Student: The target is a DUF465 domain-containing protein from Desulfovibrionales: MEQYELDLITKYGDQDPQIKELWEEHLSLERELERFANKPFLSPQEESQMKEIKKRKLAGKSKLQDLLEEYRKREA

The starting nanobody, numbered sequentially along its chain, is: DVQLVESGGGSVQAGGSLRLSCAASGKTWLINIMGWFRQAPGKEREGVAAGITGSGSTYYADSVKGRFTVSLDNAENTVYLQMNSLKPEDTALYYCAAAVSASGSHLNAHDYNYWGQGTQVTVSS

Predicted complex (target, then binder):
Amino acid sequence: MEQYELDLITKYGDQDPQIKELWEEHLSLERELERFANKPFLSPQEESQMKEIKKRKLAGKSKLQDLLEEYRKREA
Amino acid sequence: DVQLVESGGGSVQAGGSLRLSCAASGKTWLINIMGWFRQAPGKEREGVAAGITGSGSTYYADSVKGRFTVSLDNAENTVYLQMNSLKPEDTALYYCAAAVSASGSHLNAHDYNYWGQGTQVTVSS
Repeated sequence: MEQYELDLITKYGDQDPQIKELWEEHLSLERELERFANKPFLSPQEESQMKEIKKRKLAGKSKLQDLLEEYRKREA
Repeated sequence: DVQLVESGGGSVQAGGSLRLSCAASGKTWLINIMGWFRQAPGKEREGVAAGITGSGSTYYADSVKGRFTVSLDNAENTVYLQMNSLKPEDTALYYCAAAVSASGSHLNAHDYNYWGQGTQVTVSS
């Protein structure tokens, strides 16, 4: 996430529930990934879980960026 | 916007203990990590301990492992640093900090977005 995107989340997240919800999901997915960061070796099942979490994180980030772009245009 | 207020600093003899507190207020839903940093005169600010909000995972500098414990109270948006077996080398200004992302190092000051004013810890021989 770029600093400008974080600034928009900070500014509009309290008044746009969709921004806040996507941000909170982003944090939740980052916390889930921390379970795998401390392991030097992952089972095939753990690798699959990690990849699915990363996929969800990327999709959520893309949706959040689309919402933030609308706010960025209004400020330009 | 997040505000951080530290408390609990003071003077103690070597071998003693202190407990630091840091209360977060404002848009605390932004916060992913809360941590403690310290800076002694003439030295660079260094990471001491950090905790991930929600999960409670903790990280420590090698110099404090086994002596310091970081803990989080998510309901009160407060992070604590229990400092035991204090040494004169622990003398520093201790800062509370918060980060909105876990993508960087947990103990790298440059990855932290919000900072407190600091609380002084002095450890006498």

All structures and outcomes here are computed predictions, not measurements. What does L30Y do?

Tutor: It is predicted to bind worse. Neither the start nor this CDR1 mutant has a reliable pose, so contacts cannot explain why. Leu30 stays.

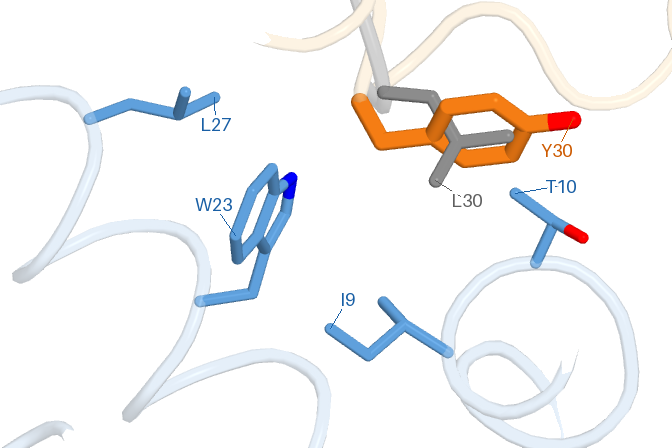
L30Y near target Ile9, Thr10, Trp23 and Leu27, with the old side chain gray, the new one orange and target residues blue. In every panel, a dashed line is a polar contact in that particular model; the text counts only contacts that most of the models share.

Student: What about S57L, in CDR2?

Tutor: That is predicted to be advantageous and becomes the running best. A credible pose emerges, with Leu57 against the target's Glu34. Leucine may cover the carbon stem of glutamate better than a small, polar serine can.

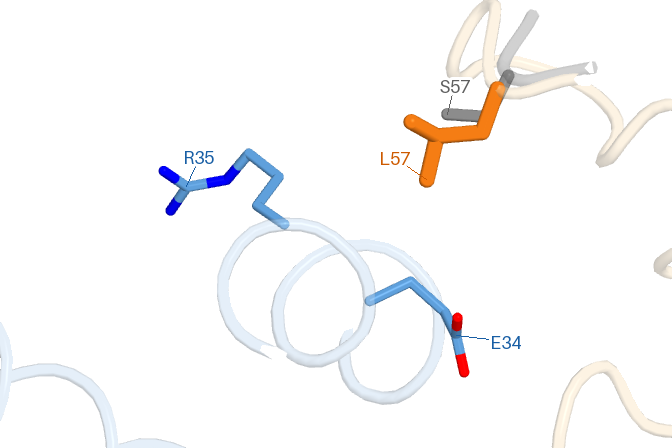
S57L with target Glu34 and Arg35.

Student: And adding G54K in the same loop?

Tutor: It is expected to enhance affinity greatly, and is carried forward. Gly54 has no consistent contact, whereas Lys54 lies along the target's Arg31, so packing may outweigh their like charges. Elsewhere, binder Asn32 gains a hydrogen bond to the backbone of target Leu27, while binder Lys27 loses its packing on Asp14 and Thr53 its bond to Arg31.

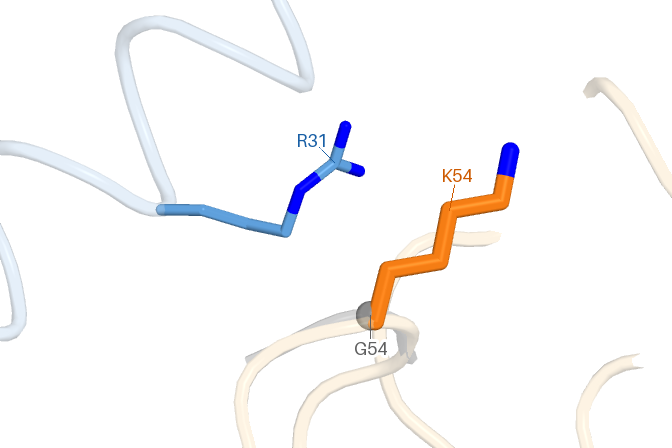
G54K with target Arg31.

Student: How does I31A, in CDR1, compare?

Tutor: It is predicted to be damaging, so Ile31 remains. Both side chains only graze the target's Leu27, which leaves the loss unexplained.

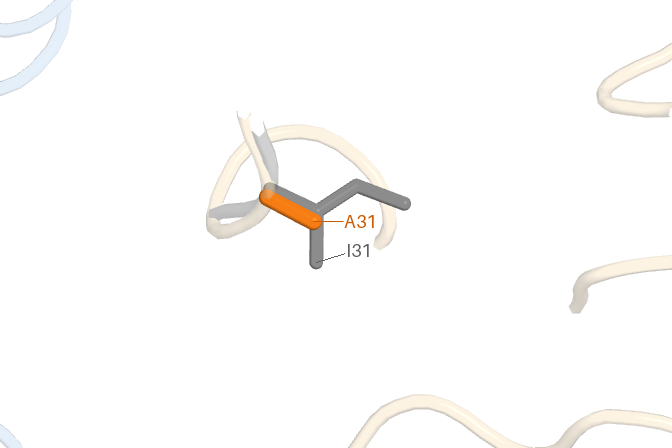
I31A, with no target residue close enough to be drawn.

Student: What happens with Y59E, in CDR2?

Tutor: The mutant is predicted to bind far worse and is dropped. Tyr59 rests against the target's Asn38 and hydrogen-bonds to it; Glu59 has no lasting contact. Binder Asn32 and Ala102 also lose hydrogen bonds, though Thr53 regains one. Losing the ring and placing an acid near target Glu34 could both contribute.

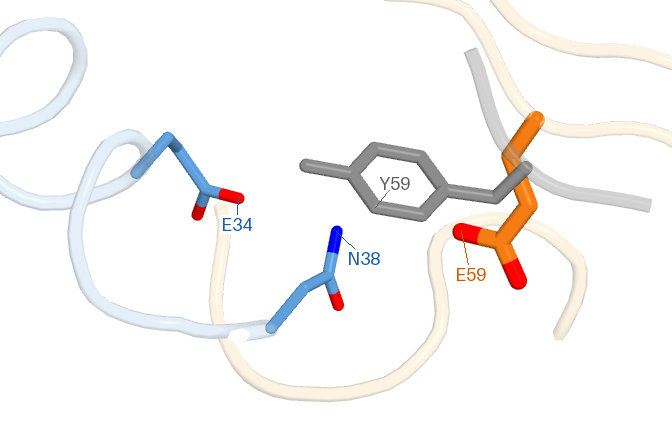
Y59E with target Glu34 and Asn38.

Student: What of N32L, in CDR1?

Tutor: It is predicted to bind better, and joins S57L and G54K in the running best. Asn32 hydrogen-bonds to the target's Glu30, Arg31 and the backbone of Leu27, which it also leans on. Leu32 trades those bonds for packing against all of them, suggesting that their carbon atoms form a greasy patch. Binder Leu30 also settles against target Trp23, while Ser101 and Ala102 give up bonds to Glu30.

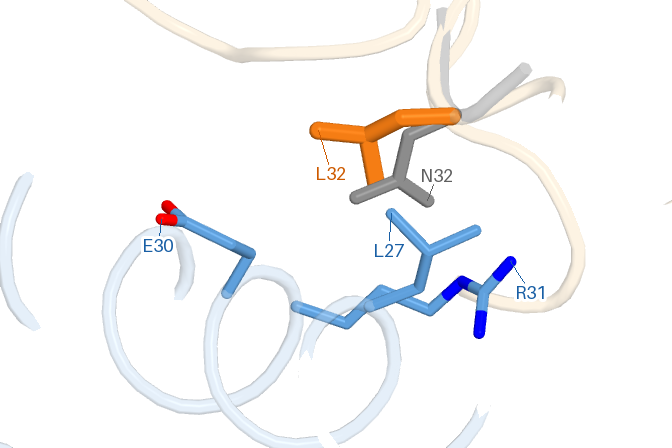
N32L with target Leu27, Glu30 and Arg31.

Student: And L32R?

Tutor: It is expected to reduce affinity sharply, so Leu32 stays. Leucine's packing gives way to a complex with no dependable pose. Burying a positive charge beside the target's Arg31 may be too costly, even with Glu30 nearby.

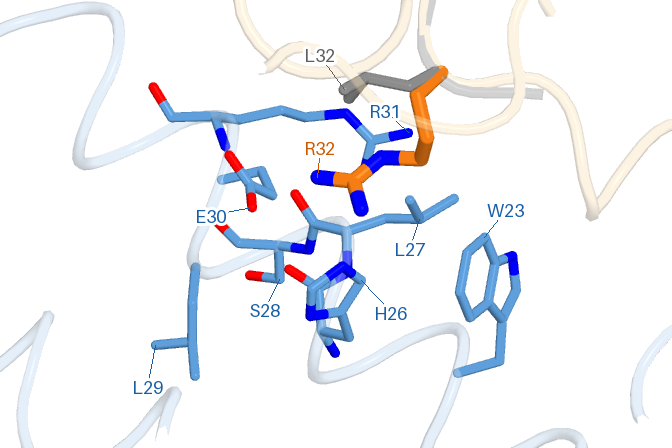
L32R overlaid on the earlier design's pose, with target residues including Leu27, Glu30 and Arg31.

Student: What about the opposite charge, L32D?

Tutor: That is also predicted to be very damaging, and is discarded. Asp32 still touches the target's Leu27 and forms a salt bridge with Arg31, but no longer packs against Glu30 or Arg31. Binder Leu30 also loses contact with Trp23. The bridge probably cannot repay the cost of stripping water from an acid next to Glu30.

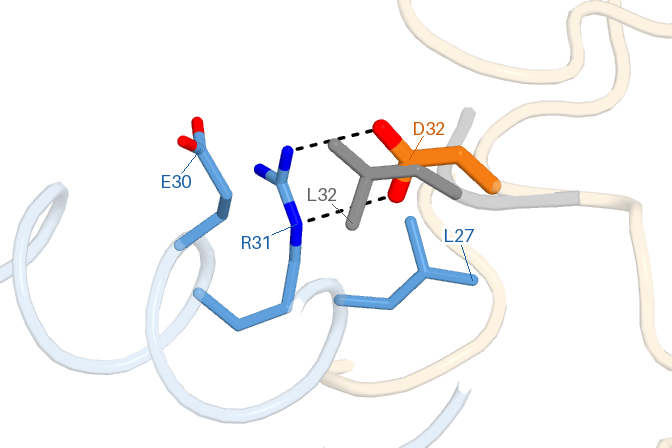
L32D with target Leu27, Glu30 and Arg31.

Student: And L32W?

Tutor: It is predicted to be tolerated, with no clear gain, so leucine is kept. Trp32 covers the same target residues, Leu27, Glu30 and Arg31, although binder Leu30 and Val100 lose their packing on Trp23. The patch seems to accept nonpolar side chains of quite different sizes.

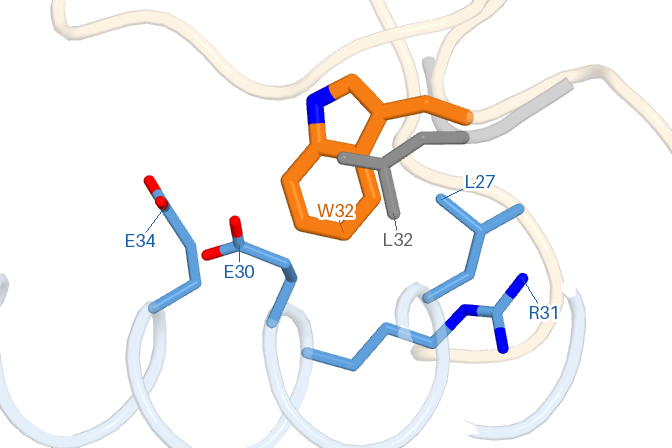
L32W with target Leu27, Glu30, Arg31 and Glu34.

Student: What does Y114F do in CDR3?

Tutor: Predicted binding is about the same, and the running best stands. Tyr114 just brushes the target's Thr10 and Phe114 has no steady partner, so the hydroxyl appears to add little.

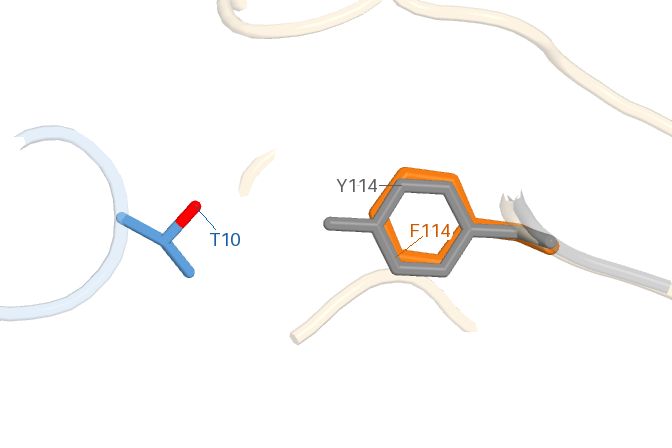
Y114F with target Thr10.

Student: How about W29Y, in CDR1?

Tutor: It is predicted to bind worse, so Trp29 is retained. Tryptophan spreads across the target's Ile9, Gly13, Asp14, Lys20 and Trp23, and hydrogen-bonds to Asp14. Tyrosine also bonds to Asp14, and through its backbone to Trp23, but stops packing against Ile9 and Trp23. The smaller ring probably covers too little of this hydrophobic surface.

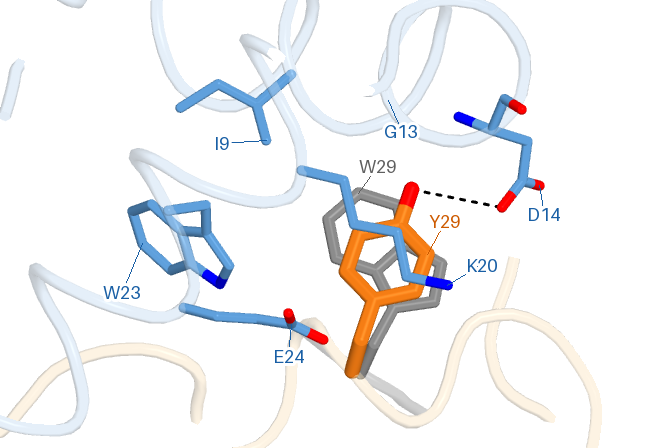
W29Y with target Ile9, Gly13, Asp14, Lys20, Trp23 and Glu24.

Student: And Y59F?

Tutor: It is predicted to be tolerated, without displacing Tyr59. Phe59 loses the hydrogen bond to the target's Asn38 but still sits against it. Together with Y59E, this suggests that the ring matters more than the hydroxyl.

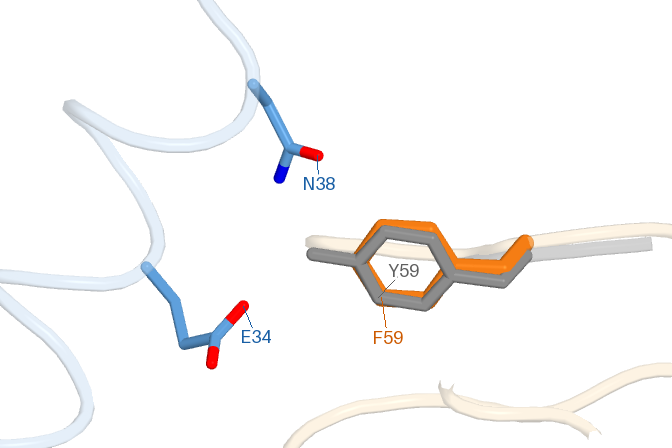
Y59F with target Glu34 and Asn38.

Student: What about A102V, in CDR3?

Tutor: Affinity is expected to be essentially unchanged, and Ala102 stays. Alanine nestles against the target's Glu34, while valine only skims it and binder Leu32 loses its packing on Arg31. The added bulk seems to find nothing useful to fill.

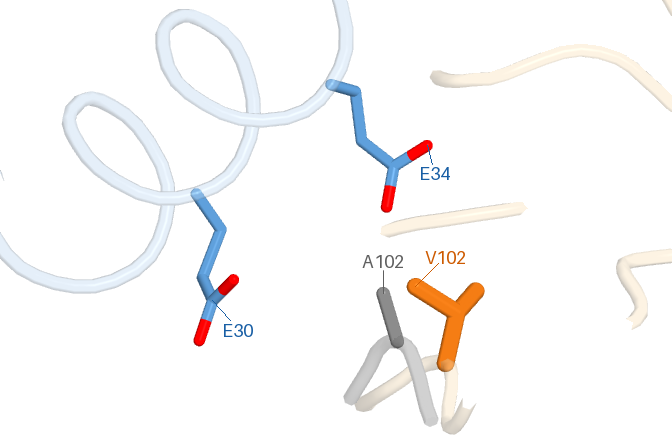
A102V with target Glu30 and Glu34.

Student: How does L32K fare?

Tutor: It is predicted to bind much worse and is set aside. Where leucine fits against the target's Leu27, Glu30 and Arg31, lysine yields no trustworthy pose. As with arginine and aspartate, the likely problem is charge on a patch that prefers nonpolar cover.

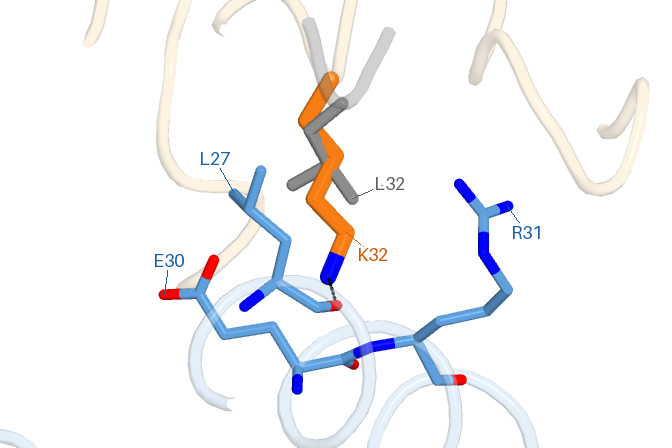
L32K with target Leu27, Glu30 and Arg31.

Student: And A102R?

Tutor: It is predicted to be tolerated, no more, so the running best keeps alanine. Ala102 touches only the target's Glu34; Arg102 lies against both Glu30 and Glu34 and forms salt bridges with them. Binder Tyr59 also gains a bond to Glu34. Such ion pairs compete with water, which may cancel their benefit.

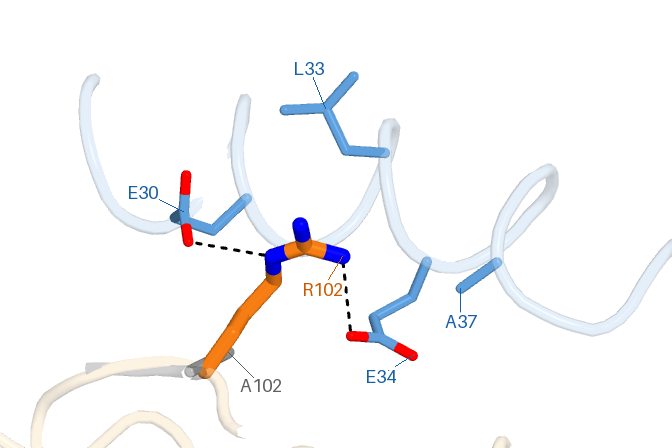
A102R with target Glu30, Leu33, Glu34 and Ala37.

Student: What does K54E do?

Tutor: It is predicted to bind about equally well, and Lys54 remains. Glu54 keeps the packing on the target's Arg31 and replaces the like-charge pairing with a salt bridge. Since either charge serves, the earlier gain over glycine probably comes from having a side chain against Arg31, or from a less flexible loop.

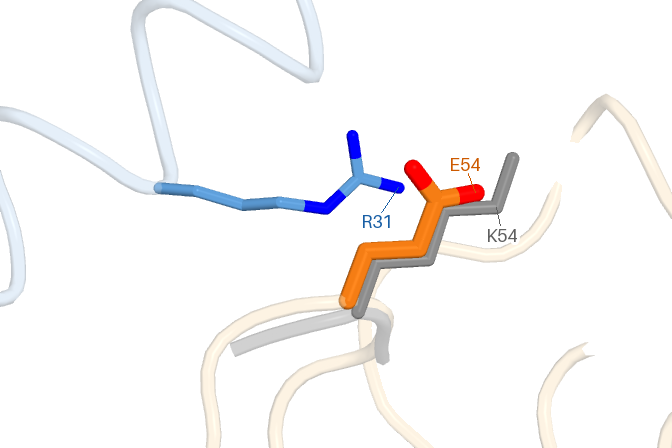
K54E with target Arg31.

Student: And W29S?

Tutor: That is predicted to be severely damaging, so tryptophan stays. Its broad contact from the target's Ile9 to Trp23 gives way to an uncertain pose. The decline from tryptophan through tyrosine to serine suggests that this large ring anchors the binder.

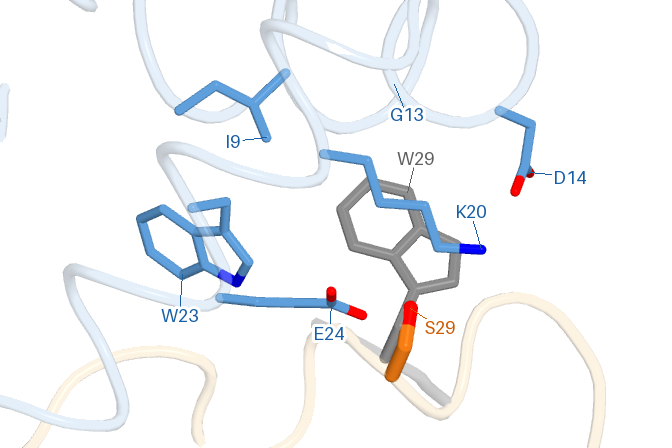
W29S overlaid on the earlier design's pose, with target Ile9, Gly13, Asp14, Lys20, Trp23 and Glu24.

Student: Which design is best overall?

Tutor: The one carrying N32L+G54K+S57L, which has a confident modelled interface and is predicted to bind far better than the start: DVQLVESGGGSVQAGGSLRLSCAASGKTWLILIMGWFRQAPGKEREGVAAGITKSGLTYYADSVKGRFTVSLDNAENTVYLQMNSLKPEDTALYYCAAAVSASGSHLNAHDYNYWGQGTQVTVSS

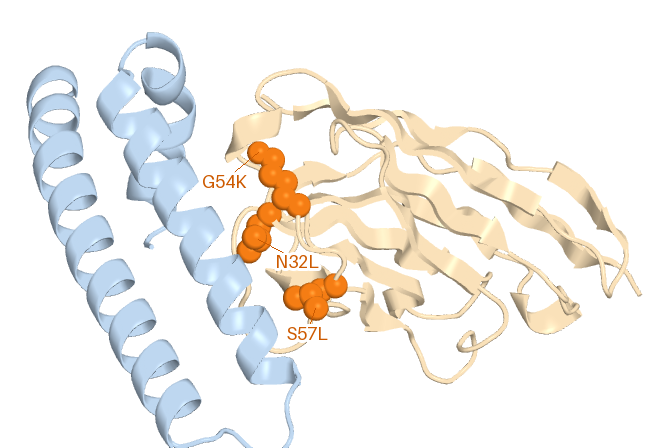
The whole final complex, with the target pale blue, the binder pale orange and side chains that differ from the start as orange spheres.

Student: So what does this target want from a binder?

Tutor: The predictions favor close packing along its helices. In CDR1, that means tryptophan at 29 against the target's Ile9 and Trp23, and a nonpolar residue at 32, leucine or tryptophan, over Leu27, Glu30 and Arg31. In CDR2, they favor a long side chain of either charge at 54 against Arg31, leucine at 57 across Glu34 and Arg35, and an aromatic ring at 59 on Asn38. Binder Lys27, Thr53, Val100 and His106 add modelled contacts but are untested, while positions 102 and 114 accept the changes tried.

The predictions argue against charge at 32, a smaller residue at 29, glutamate at 59 and alanine at 31. They also caution against counting on salt bridges: although this target surface is highly charged, the new ones at 32, 54 and 102 bring no predicted gain.